An arginine on a helix of the target, within reach of the edge of a nearby strand, marked the middle of this site. The target was a ParB-like nuclease family protein from Kineococcus, possibly a single domain of it, and the binder was a 91-residue minibinder. All structures and binding outcomes described here were computed, not measured.

Target sequence: MGEIDVVADGEHRYRAALVTADGARSEHVVTSDSELLERVRATEAEEPFLVRRVLEVLLEASENSGNPVPPVVDLRQLDRERPELLPSVPLR

Starting binder sequence: SDEEAREAFKISKEAAKILKEFIEKNKGKLSLEEVNILMNMLMFVRNALENLGIKYKGTGVIDEEEADKIVDEIAELLAELVKMRRKLKAQ

That arginine, R52, shared the target's helical surface with E44, A45, P48, F49 and R53, while the strand ran from E3 to A8. The binder's second helix lay along the strand and across R52, and its third helix covered the target's F49, A45 and E44. Each mutant was made from the best design up to that point, called the working design, and compared with it.

Following M43W and K89I, the target was predicted to be bound far worse than by the starting design. The binder's M43 had nestled against target V7, A8 and P48, where strand meets helix, and its K89 had formed a salt bridge with target E11. The mutant could not be placed reliably. Tryptophan may have been too bulky for that junction, and isoleucine could not pair with a charge, but the two effects were not separated.

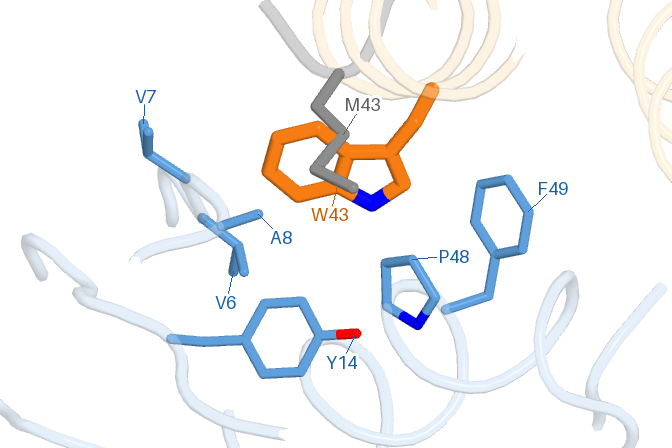
M43W, with the old side chain in gray, the new one in orange, and target residues including V7, A8 and P48 in blue. Each close-up shows one of several predicted models, with close polar atoms joined by dashes; the discussion ignores those that don't recur across predictions.

The predicted effect of I54L on binding was about neutral. Either side chain, on the binder's second helix, rested against target M1, suggesting some tolerance of aliphatic shape here. The distant salt bridge from binder K89 to target E11 disappeared without evident cost. The working design kept I54.

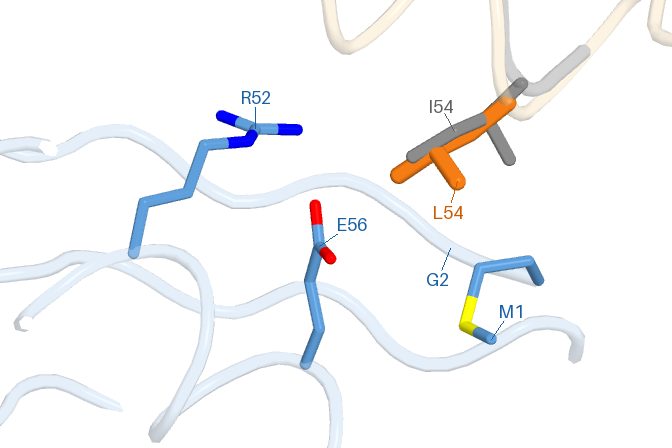
I54L beside target M1, G2, R52 and E56.

The mutant carrying M43V and V82W bound far less strongly than the working design in the prediction, and no dependable complex emerged. Valine lacks the reach that took binder M43 to the target's strand and P48. On the third helix, tryptophan added a large ring where V82 had fitted against target E44 and A45. A gap at one position, crowding at the other, or both could have been responsible.

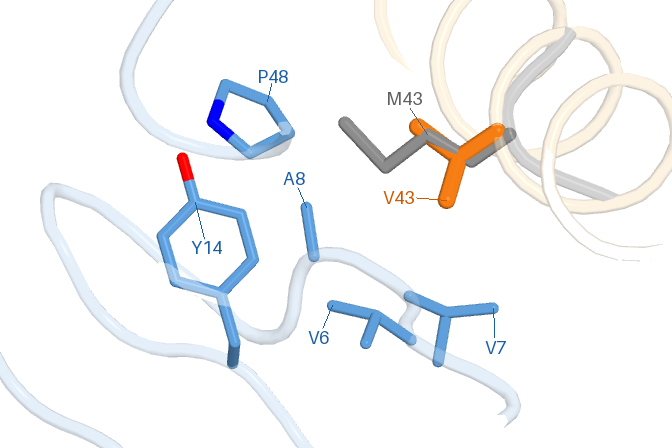
M43V overlaid on the earlier pose, near target V7, A8, Y14 and P48.

With N51Y, the target was expected to be held far more weakly. The binder's N51, on the second helix, had touched target E3 and hydrogen-bonded to the backbone of I4 as well as to D5 and R52. Its small amide, both donor and acceptor, thus linked the target's strand and helix. The mutant had no trustworthy placement, probably because a tyrosine ring could not reproduce that compact geometry.

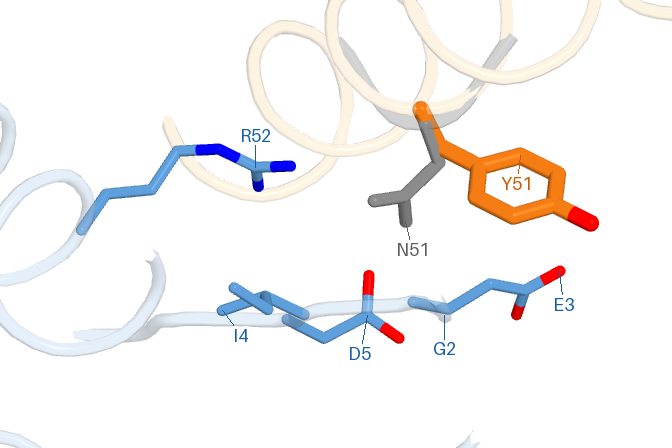
N51Y overlaid on the earlier pose, among target E3, I4, D5 and R52.

The computed effect of N47V with N51L was a large reduction in binding. The binder's N47, one turn from N51, had lain against target D5 and hydrogen-bonded to the backbone of V6. Neither new side chain could satisfy the polar groups along a strand edge, which plausibly explained why the complex was left undefined, although the share due to N47V was unknown.

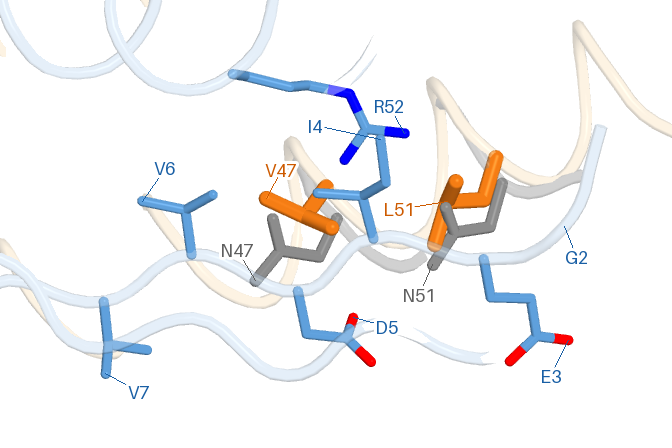
N47V and N51L on the earlier pose, along target E3 to V7 and beside R52.

Carrying N51H and A79L, the binder was predicted to bind far less strongly, with no settled position on the target. Histidine is polar, but its ring presents donor and acceptor differently from the amide that had met target I4, D5 and R52. The binder's A79, on the third helix, had only grazed target A45, and leucine might have crowded it. Either change could have contributed.

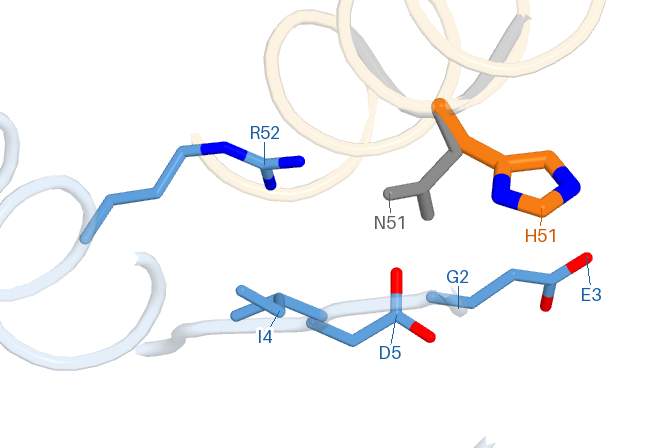
N51H on the earlier pose, with target E3, I4, D5 and R52.

After N47E and N51R, modelled binding was far worse than for the working design. Long, charged side chains replaced the binder's short, neutral links to the backbone of target V6 and I4, and no reliable arrangement was found. Arginine might seem suited to the target's acidic E3 and D5, but it may have overshot the strand, while glutamate brought a like charge toward D5.

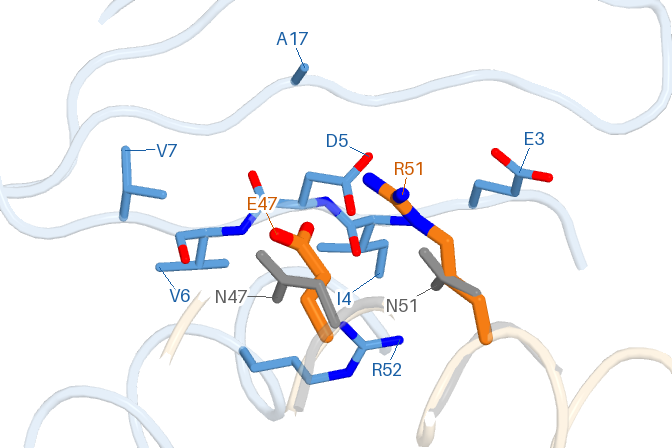
N47E and N51R superimposed on the earlier pose, near target E3 to V7 and R52.

The predicted effect of A48I on binding was an improvement. This position on the binder's second helix made no lasting contact with the target as either alanine or isoleucine, so the contacts did not explain the gain. Better packing within the binder was one possibility. A48I was carried forward into the working design.

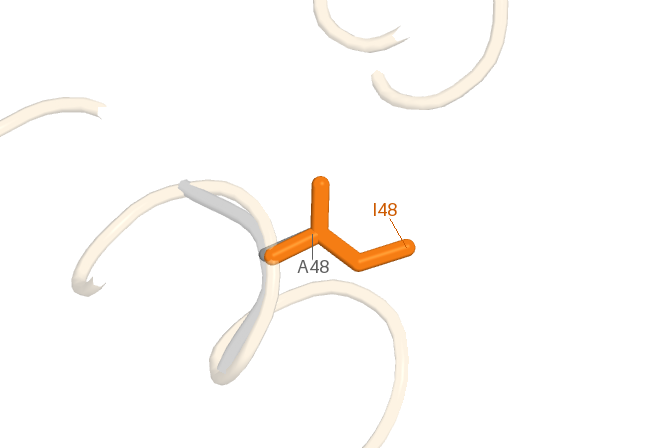
A48I on the binder, with no target residue near enough to be drawn.

The V82R and M84I mutant was computed to bind far less strongly than the new working design and could not be positioned with confidence. Both changes lay on the third helix, where V82 had sat against target E44 and A45 and M84 had no persistent target partner. Arginine may have been too long for that spot despite the nearby acid, though isoleucine could also have disturbed the binder's own packing.

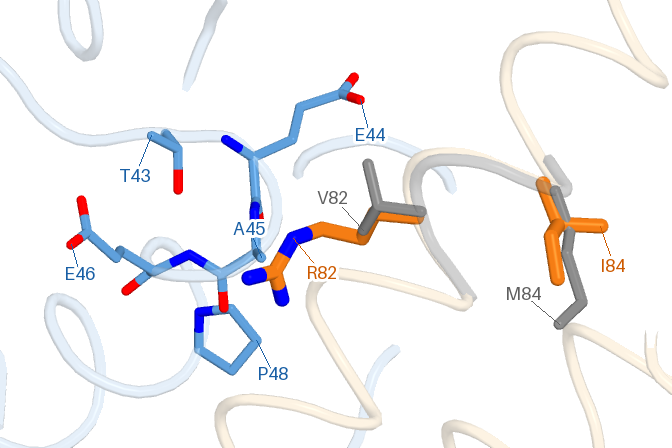
V82R and M84I on the earlier pose, with target E44, A45 and P48.

Following D72K, the target was predicted to be bound far worse. In the working design, D72 on the third helix had formed a salt bridge with R92 at the target's C-terminus. Lysine found no stable partner on the target. Reversing the charge removed that attraction and probably made this part of the binder less welcoming to arginine.

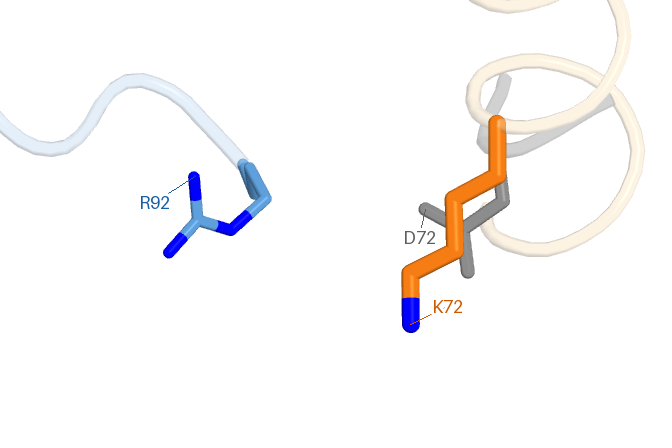
D72K with target R92.

The effect of N40V together with I54S was a large drop in modelled binding, leaving no credible complex. These positions bracketed the second helix's contact surface. The binder's N40 had touched target A8 and hydrogen-bonded to its backbone, while its I54 had covered target M1. Valine could not offer the side-chain hydrogen bond and serine offered little nonpolar surface, so either end may have loosened.

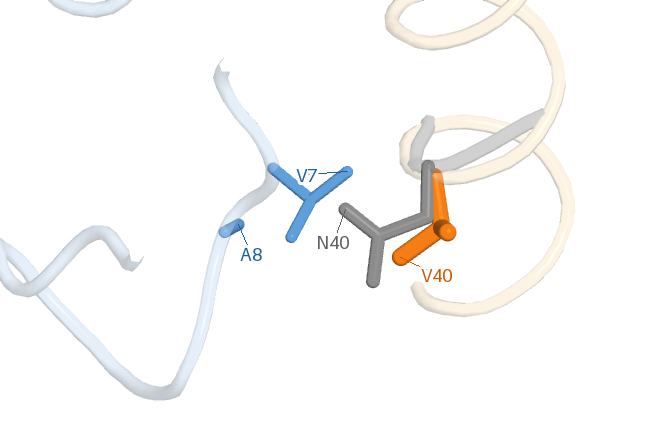
N40V overlaid on the earlier pose, next to target V7 and A8.

The N51F mutant was expected to bind far less strongly than the working design. Phenylalanine had no polar group to replace the asparagine's hydrogen bonds to target I4, D5 and R52, and the binder's placement became uncertain. Taken with the tyrosine result, this suggested that an aromatic ring fitted poorly here with or without a hydroxyl.

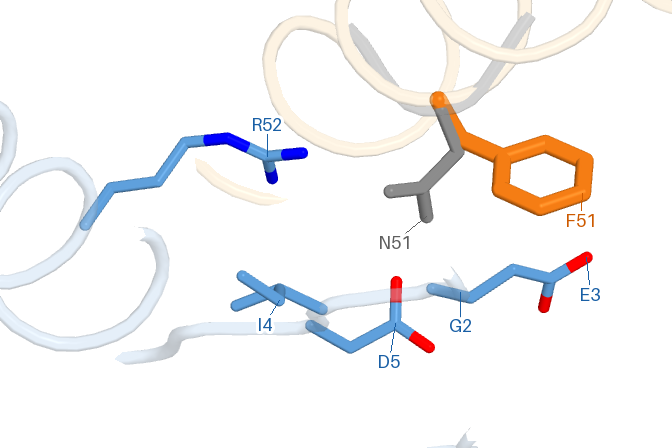
N51F on the earlier pose, among target E3, I4, D5 and R52.

With N40D, predicted binding was far worse, and no bound arrangement was well supported. Aspartate has nearly the shape of the asparagine that had hydrogen-bonded to the backbone of target A8, but it cannot donate a hydrogen bond and carries a negative charge. Shape alone therefore seemed insufficient, and the position probably needed a neutral donor beside this acidic strand.

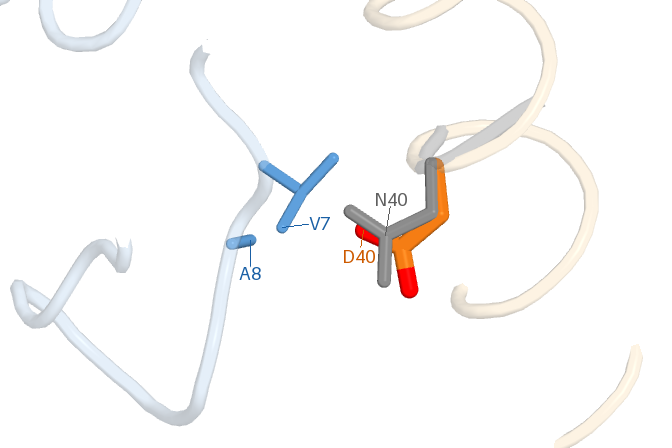
N40D superimposed on the earlier pose, beside target V7 and A8.

The computed effect of F44K with R46Q was a large improvement in binding. On the binder's second helix, F44 had made no consistent target contact, whereas K44 lay against target V7, as lysine's long hydrocarbon stem allows. The binder's R46 had hydrogen-bonded to the backbone of target P48 and leaned on F49 and R52, but it had also held a positive charge close to R52 and R53. Q46 retained only the contact with F49.

Elsewhere, binder N47 gained a hydrogen bond to target R52, and binder L78 lost touch with target F49. Relief of charge repulsion may have outweighed the lost contacts and let R52 settle against N47. Neither change was tested alone, so the credit belonged to the pair, and both joined A48I in the working design.

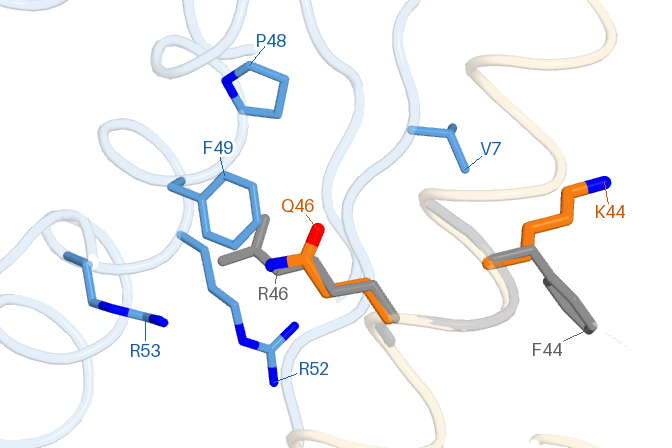
F44K and R46Q with target V7, P48, F49, R52 and R53.

Bearing E50Y and N51R, the binder was predicted to bind far less strongly than this updated design. Its E50 had rested on target R52 and formed a salt bridge with R53, despite lying near the acidic E56. Tyrosine gave up that pairing, while arginine replaced the amide at 51 with a positive charge beside target R52. Either could have explained the lack of a reliable complex.

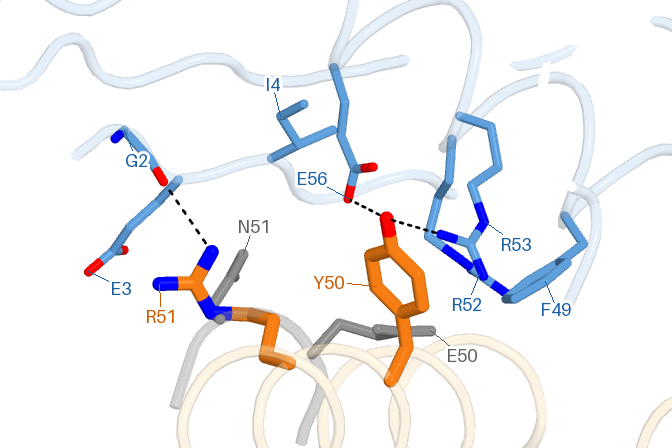
E50Y and N51R near target E3, I4, R52, R53 and E56.

After R85H, the target was expected to be bound far worse, and the mutant took up no clear position. The binder's R85, on the third helix, had formed a salt bridge with target E44. Histidine is shorter and mostly uncharged at neutral pH, so it probably could not sustain that pairing. The binder's neighbouring R86 apparently did not compensate.

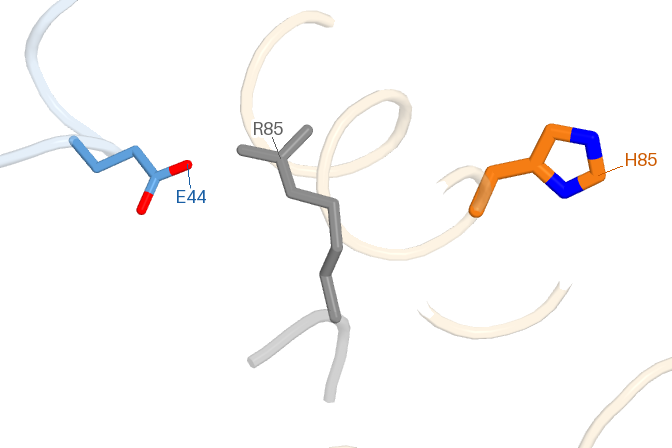
R85H overlaid on the earlier pose, with target E44.

The predicted effect of A75V on binding was a large reduction. Alanine on the binder's third helix had lain against target F49; valine kept that contact and also reached target R92, while binder E50 no longer sat close to the like charge of target E56. These contacts did not account for the loss. Valine's branched side chain may have shifted a close fit against the ring, or suited the helix less well.

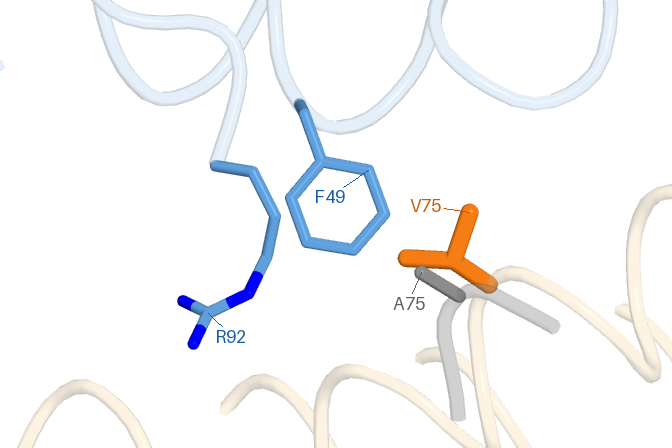
A75V beside target F49 and R92.

The best design overall carried F44K, R46Q and A48I. It was predicted to bind far better than the starting design, with a confidently modelled interface.

Final binder sequence: SDEEAREAFKISKEAAKILKEFIEKNKGKLSLEEVNILMNMLMKVQNILENLGIKYKGTGVIDEEEADKIVDEIAELLAELVKMRRKLKAQ

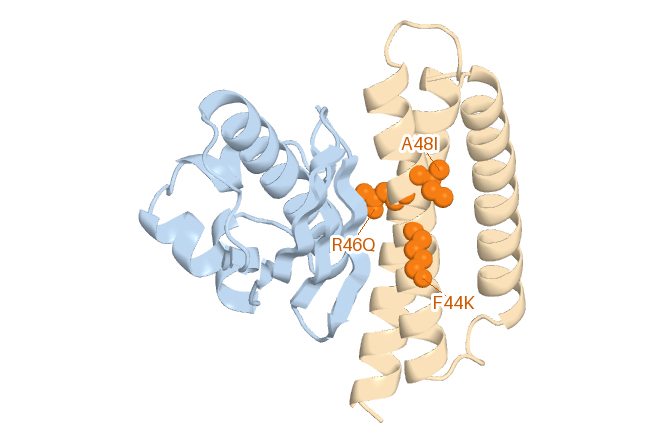
The whole final complex, with the target in pale blue, the binder in pale orange, and side chains that differ from the start as orange spheres.

The predictions favored a row of small, neutral amides along the target's strand, with binder N40, N47 and N51 hydrogen-bonding to the backbone of A8, V6 and I4, respectively, and the latter two also engaging R52. Single changes supported asparagine at 40 and 51, whereas N47 was only altered alongside N51. Nonpolar contacts surrounded this row. In the final model, binder M43 sat among target V6, V7, Y14 and P48, and binder I54 covered target M1, where leucine had served about equally.

Against the target's helical surface, the favored binder had Q46, V71 and a small A75 around F49, a compact V82 against E44 and A45, E50 opposite R53, and R85 and R86 opposite E44. Neutral glutamine at binder position 46 was favored jointly with lysine at 44, as was isoleucine at 48 without any lasting target contact. The predictions argued against aromatic rings at binder position 51, aspartate at 40, lysine in place of the acid at 72, valine at 75 and histidine at 85. More tentatively, since the evidence came from paired changes, they also argued against resizing M43, enlarging V82 or placing positive charge beside the target's R52 and R53.